The site on this target, a cupin type-2 domain-containing protein, poses a mixed chemical problem. Aliphatic side chains on its strands lie among asparagines and glutamines, while the neighbouring loops present acidic groups and exposed backbone. A nanobody has to cover the greasy parts without leaving the polar ones short of partners.

Target sequence: MPSYSYQTRTDFGNSPFTVNISDAAKQNQYYRTALWTGEHLQVTLMSINVGDDIGLEIHPDTDQFLRIEQGQGLVQMGSNPNHLHFESGVSADSAIMVPANTWHNVINTGLVPLKLYSIYAPPHHPFGTVQPTKADAMET

Starting nanobody: QVQLQESGGGLVQAGGSLRLSCAVSGISASGAINYWYRQAPGKQRELVAIILTDGSTNYADSAKGRFTISRDNTKNTVYLQMDNLKPEDTAVYYCNALVNSRRYWGQGTQVTVSS

Backbone model:
């Protein structure tokens, strides 16, 4: 069906767009999928497997917002990658604010996939990024 | 240097019990999130149990009511008590510690449950 107009578009930026973001996050099965990449912000969807985590990250020039739509997690943040002093439990409807240049991780501590969306300001990942697994993200 | 070493596996009849140990060195086990996973031949590794830094626990459905994760901070050791074992529990069991977003794995211990 790729030759028919049924192709699934995954990144709908830089155009007007609306979506039930909670439903989109819960239905996403990939580790990371860019949903809407604009000039000034980027929305991604994430699914973190049971027993797994996002992985330690830092974004020198980008603030990041994350919102949990399903599951239970633990967020850790800090200025030292070997000591993440900030620690907080999160669950559905929790928001996480990560300042630029802050080491952080989000850990799935529950029994279901952790479903979330993230907003980067400014954009961080390439337009149309799709990373089916965490390993795919660590290789790119 | 962080090291995790599992022990306590072996052969047991269905309905029996085993206690697995994960000796932790190089870090304090109490400062980590500690996991037990298992992997049966030809299957993907799956979560069995979690103990958080505050001592709270979570269990996979397959383990609830039969398995208990615990931590002894004085021995720096994480345990998995497995009761009422079934043939489908046969697997290599791995402990894992997550400390400051770094994962450390043990080498695994074989558990075989005969019918």
């Amino acid at each position: 069906m790729p030759s028919y107009s049924y192709q699934t578009r995954t990144d709908f930026g830089n155009s007007p767009f609306t979506v039930n973001i909670s439903d989109a996050a819960k239905q996403n099965q990939y580790y990371r999928t860019a949903l809407w990449t604009g000039e000034h912000l980027q929305v991604t969807l994430m699914s973190i497997n049971v027993g797994d985590d996002i992985g330690l990250e830092i974004h020198p020039d980008t603030d990041q917002f994350l919102r949990i739509e399903q599951g239970q997690g633990l967020v850790q943040m800090g200025s030292n990658p070997n000591h993440l002093h900030f620690e907080s439990g999160v669950s559905a409807d929790s928001a996480i604010m990560v300042p630029a240049n802050t080491w952080h991780n989000v850990i799935n501590t529950g029994l279901v996939p952790l479903k979330l969306y993230s907003i980067y300001a400014p954009p961080h990942h390439p337009f149309g990024t799709v990373q089916p697994t965490k390993a795919d993200a660590m290789e790119t | 240097q962080v090291q995790l070493q599992e022990s306590g596996g072996g052969l047991v009849q269905a309905g029996g019990s085993l206690r697995l140990s994960c000796a932790v060195s190089g870090i304090s086990a109490s400062g980590a999130i500690n996991y037990w996973y298992r992997q049966a031949p030809g299957k993907q590794r799956e979560l069995v149990a979690i103990i958080l830094t505050d001592g709270s626990t979570n269990y996979a459905d397959s383990a609830k009511g039969r398995f208990t994760i615990s931590r002894d901070n004085t021995k720096n050791t994480v345990y998995l008590q497995m009761d009422n074992l079934k043939p489908e529990d046969t697997a290599v069991y791995y402990c894992n510690a997550l400390v400051n977003s770094r994962r450390y794995w043990g080498q695994g211990t074989q558990v075989t449950v005969s019918s």

Residues are numbered sequentially along each chain, not by an antibody scheme. All the structures and binding outcomes here are computed, and none has been measured.

At the outset, the nanobody's Ile33 and Leu98 rest on target Ile107, its CDR2 lies against target Thr109 and Leu111, and its Arg103 pairs with target Asp53. Each mutant is built on and compared with the reference, the best design so far. Mutations are always in the binder, and the partners named for them belong to the target.

The first mutant combines Asn58 to Val with Leu98 to Ile. Asn58, in CDR2, hydrogen-bonds to the Thr109 backbone and touches Leu111, while Leu98, in CDR3, lies on Ile107. The pair is predicted to leave binding essentially unchanged, and the reference stays. Val58 keeps Leu111 but gives up the hydrogen bond, and Ile98 still covers Ile107. New hydrogen bonds from binder Tyr35, Asn100 and Ser101 may offset the loss.

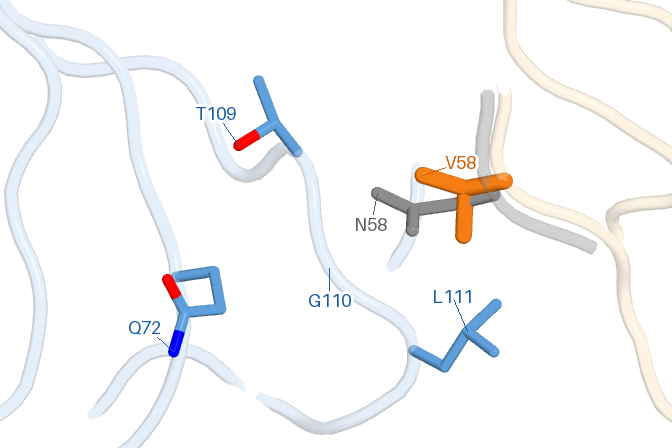
Asn58 to Val beside target Gln72, Thr109, Gly110 and Leu111, with the old side chain gray, the new one orange and target residues blue. Each close-up shows one of several predicted models, with close polar atoms joined by dashes; only those that persist from model to model count as bonds in the text.

Thr53 to Gly removes a CDR2 side chain that only grazes Glu87. This is predicted to improve binding, and the mutant becomes the reference. Gly53 has no persistent partner, so the contacts do not explain the gain, though the loop may settle more easily.

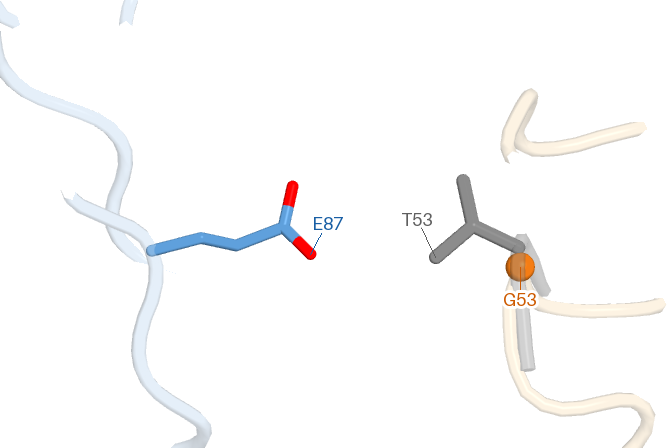
Thr53 to Gly, shown with target Glu87.

Leu98 to Tyr puts a phenol where the leucine meets Ile107. The mutation is predicted to boost binding and is carried forward. Tyr98 retains Ile107 and hydrogen-bonds to Asn105, which binder Ser101 releases. Binder Leu47 and Ile50 pick up Leu111 and Gly110, respectively, while binder Tyr35 and Tyr37 lose their hold on Gly51. Tyrosine probably suits this spot because it serves a hydrophobic residue and a nearby amide at once.

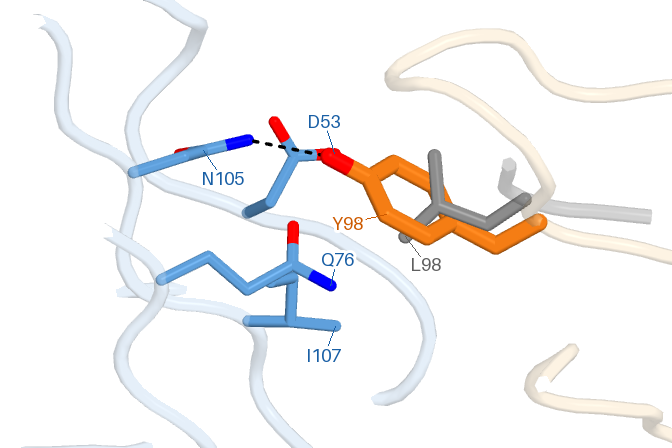
Leu98 to Tyr among target Asp53, Gln76, Asn105 and Ile107.

In CDR1, Tyr35 to His shrinks a ring that now just brushes Gly51, Ile107 and Asn108. The change is predicted to impair binding severely. No reliable pose emerges, so there are no new contacts to read. Such light contacts hardly account for the loss, and the tyrosine may also help shape the binding face.

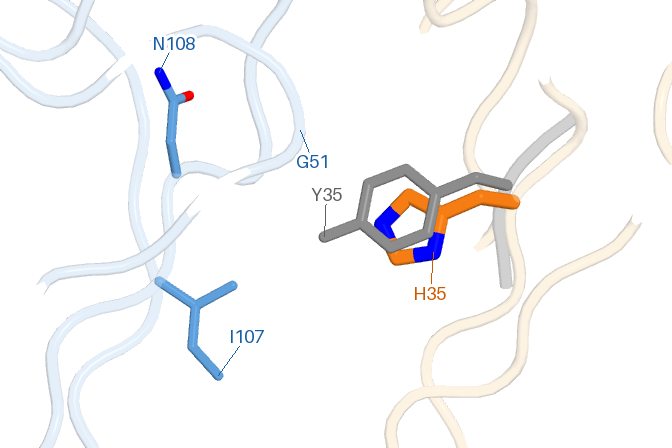
Tyr35 to His near target Gly51, Ile107 and Asn108.

Val99 to Pro alters a CDR3 residue with no lasting target contact. It is predicted to diminish binding greatly, and the complex cannot be modelled with confidence. Proline restricts the backbone and removes its amide hydrogen, which could displace the flanking binder residues, Tyr98 among them.

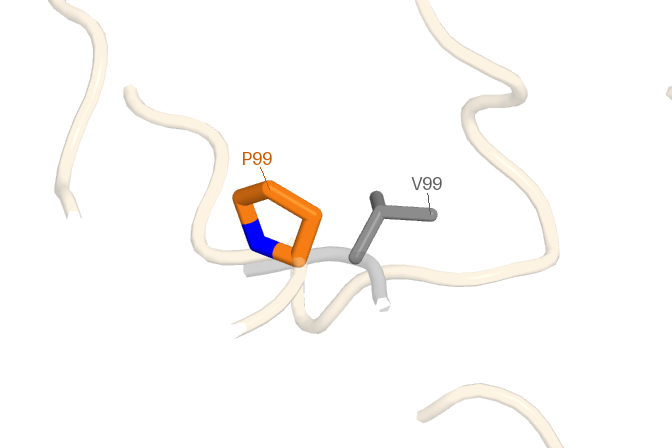
Val99 to Pro, with no target residue close enough to draw.

Asn58 to Asp swaps an amide for a carboxylate where the current reference hydrogen-bonds to Gln72 and the Thr109 backbone. This is predicted to impair binding sharply, leaving the pose uncertain. Since valine was tolerated here in the earlier double mutant, a lost hydrogen bond seems an insufficient explanation. The likelier cost is partly burying a negative charge near backbone carbonyls.

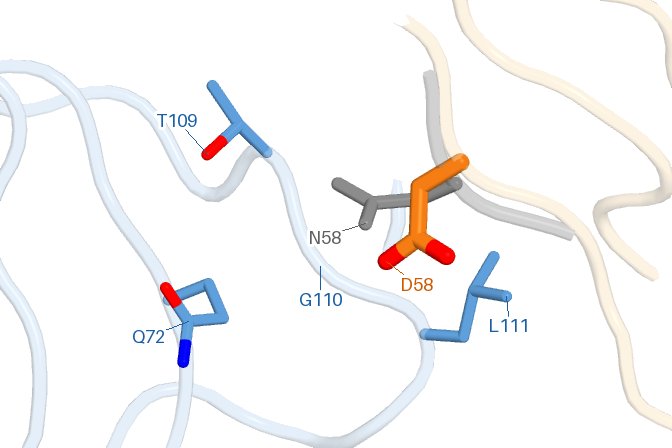
Asn58 to Asp beside target Gln72, Thr109, Gly110 and Leu111.

Ser101 to Thr adds a methyl group to a CDR3 residue resting on Leu56. The mutant is predicted to diminish binding and is set aside. Thr101 keeps Leu56, reaches Leu84 and hydrogen-bonds to the Pro81 backbone. Binder Tyr98 gains a bond to Gln76, but Arg103 slips off Asp52. The branched side chain may shift the loop at a cost that outweighs the added contacts.

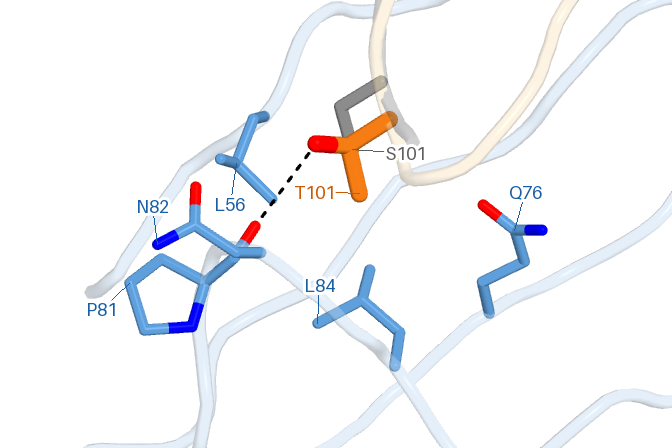
Ser101 to Thr with target Leu56, Gln76, Pro81, Asn82 and Leu84.

Ile33 to Thr places a hydroxyl in CDR1, where the isoleucine sits against Leu74 and Ile107. It is predicted to impair binding heavily, and no dependable arrangement of the chains is found. Threonine keeps the branching but presumably offers this hydrophobic pair too little nonpolar surface.

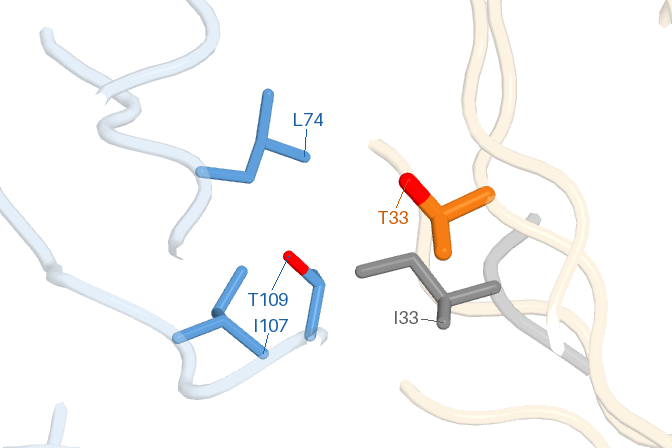
Ile33 to Thr facing target Leu74, Ile107 and Thr109.

Ile33 to Gln presents a longer side chain to the same Leu74 and Ile107. This too is predicted to diminish binding drastically, again without a trustworthy pose. With both a short and a long polar residue disfavored, the position appears to need hydrophobic character.

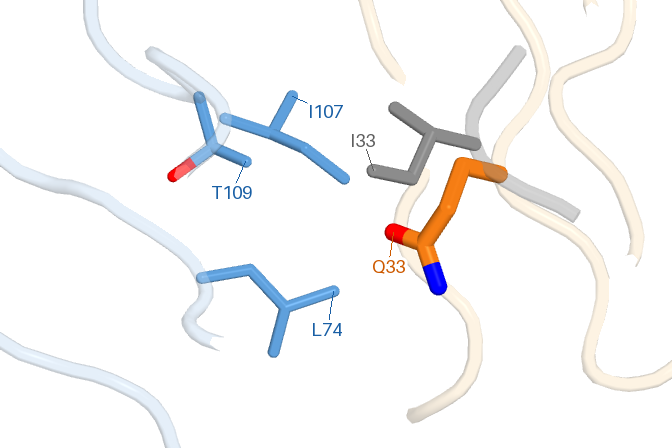
Ile33 to Gln facing target Leu74, Ile107 and Thr109.

Ile50 to Leu moves the branch point of a CDR2 side chain that covers Thr109 and Gly110. The swap is predicted to impair binding substantially. Leu50 holds Thr109 but loses Gly110. Volume and polarity hardly change, so the fit against this target loop probably depends on isoleucine's particular shape.

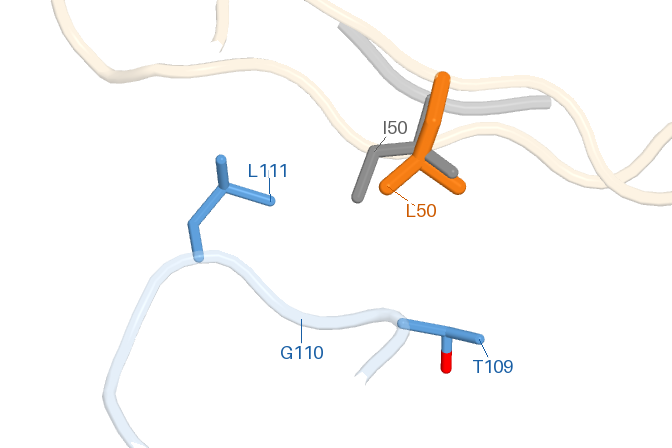
Ile50 to Leu against target Thr109, Gly110 and Leu111.

Leu52 to Thr and Tyr59 to Met come together in CDR2, where the leucine leans on Thr109 and the tyrosine skims Leu111. Jointly they are predicted to diminish binding, and neither is kept. Both new residues retain those partners, while binder Ile33 gains Thr109 and Tyr35 gains Gly51. The contacts give no clear reason, and the loss cannot be assigned to either mutation.

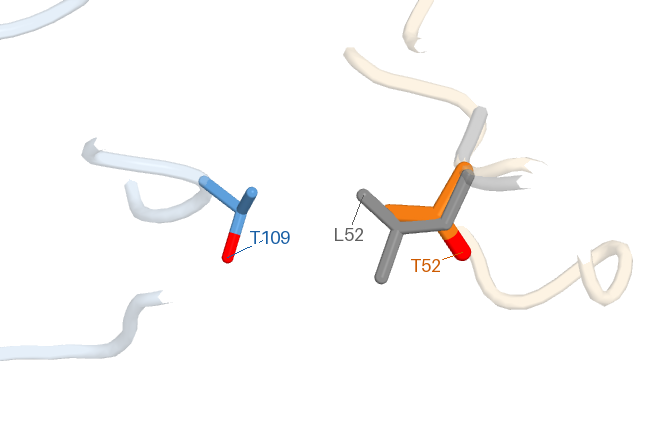
Leu52 to Thr next to target Thr109.

Another double mutant pairs Gly31 to Thr, at a CDR1 position with no steady partner, with Ser101 to Gly, where the serine touches Leu56. The combination is predicted to boost binding, and both mutations enter the reference. Thr31 also stays clear of the target, and Gly101 only grazes Leu56. Binder Asn100, however, now nestles against Asn82 and hydrogen-bonds to its backbone. A more pliable CDR3 would fit both this and the Thr101 result, but Thr31 may equally contribute.

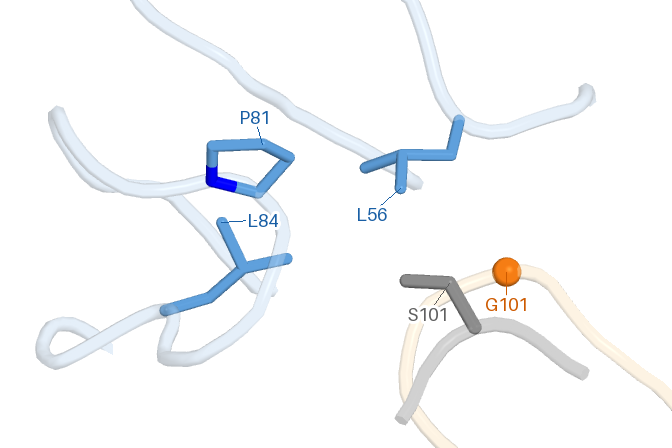
Ser101 to Gly near target Leu56, Pro81 and Leu84.

Tyr35 to Arg introduces a flexible cation where the tyrosine now hydrogen-bonds to the Asn108 backbone. The mutation is predicted to impair binding strongly. Arg35 preserves that bond and touches Gly51. Binder Tyr98 engages Asp53 and Arg103 gains a salt bridge to Asp52, while Asn100 loses its packing on Asn82. These exchanges do not readily explain so large a drop, but together with histidine they suggest that the large neutral ring itself matters.

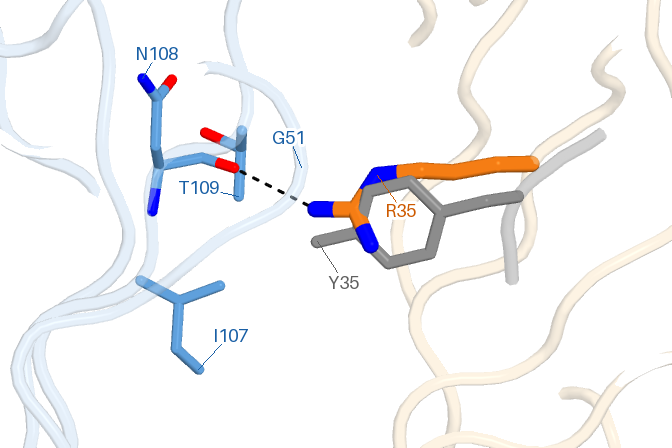
Tyr35 to Arg with target Gly51, Ile107, Asn108 and Thr109.

Arg103 to Trp replaces a CDR3 residue that hydrogen-bonds to the Gly51 backbone, lies along Asp52 and forms a salt bridge with Asp53. It is predicted to diminish binding, so the arginine stays. Trp103 spreads over Gly51, Asp52, Asp53 and Ile107 and hydrogen-bonds to Asp53, with binder Ile33, Tyr35 and Tyr98 also adding contacts. On this acidic loop, broader coverage apparently cannot repay the lost charge pair and backbone bond.

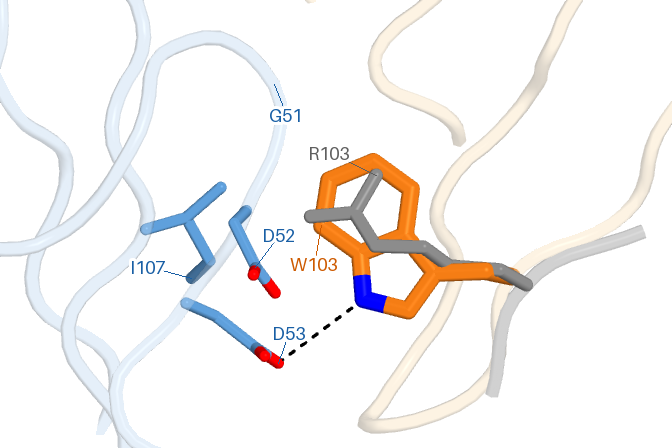
Arg103 to Trp over target Gly51, Asp52, Asp53 and Ile107.

Tyr98 to Gln exchanges the phenol that links Asn105 and Ile107 for an amide. This is predicted to impair binding profoundly, and the model settles on no convincing pose. Leucine, isoleucine and tyrosine all cover Ile107, so hydrophobic bulk looks like the basic requirement here, with hydrogen bonding a bonus.

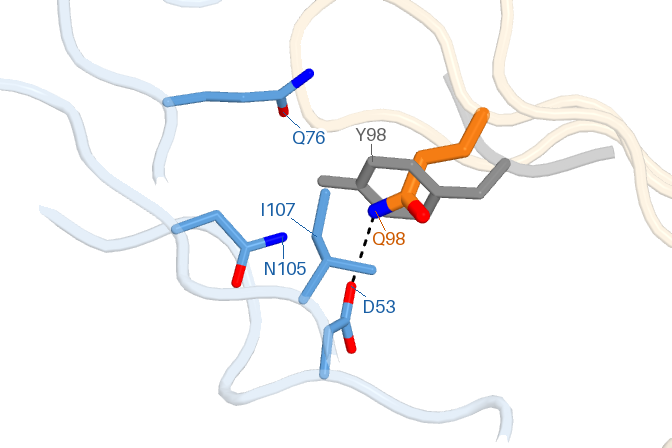
Tyr98 to Gln among target Asp53, Gln76, Asn105 and Ile107.

The best design overall carries Gly31 to Thr, Thr53 to Gly, Leu98 to Tyr and Ser101 to Gly. Together they are predicted to improve binding greatly over the start, and the interface is modelled with confidence.

Final nanobody: QVQLQESGGGLVQAGGSLRLSCAVSGISASTAINYWYRQAPGKQRELVAIILGDGSTNYADSAKGRFTISRDNTKNTVYLQMDNLKPEDTAVYYCNAYVNGRRYWGQGTQVTVSS

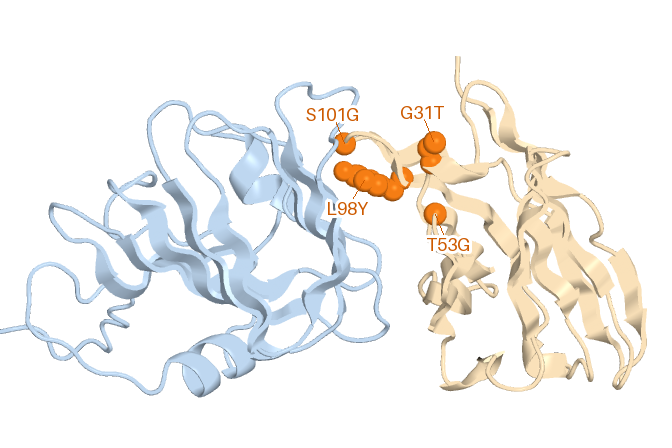
The final complex, with the target pale blue, the binder pale orange and the side chains that differ from the start as orange spheres.

The predictions favor a binder that covers target Leu74 and Ile107 with nonpolar surface, using isoleucine at position 33 and, at 98, a tyrosine that also reaches target Asn105. They favor isoleucine at 50 against target Thr109 and Gly110, flanked by binder Leu47 and Leu52. Around this core, binder Tyr35, Asn58 and Asn100 bond to the target backbone at Asn108, Thr109 and Asn82, respectively, and Arg103 supplies the positive charge for target Asp53. Glycine is favored at 53, and at 101 in company with Thr31.

They argue against threonine or glutamine at 33, glutamine at 98, histidine or arginine at 35, leucine at 50, a negative charge at 58 and proline at 99. Threonine at 101 and tryptophan at 103 are disfavored less strongly. Both add contacts, which suggests that the right shape and charge matter more to this target than how much of it is touched.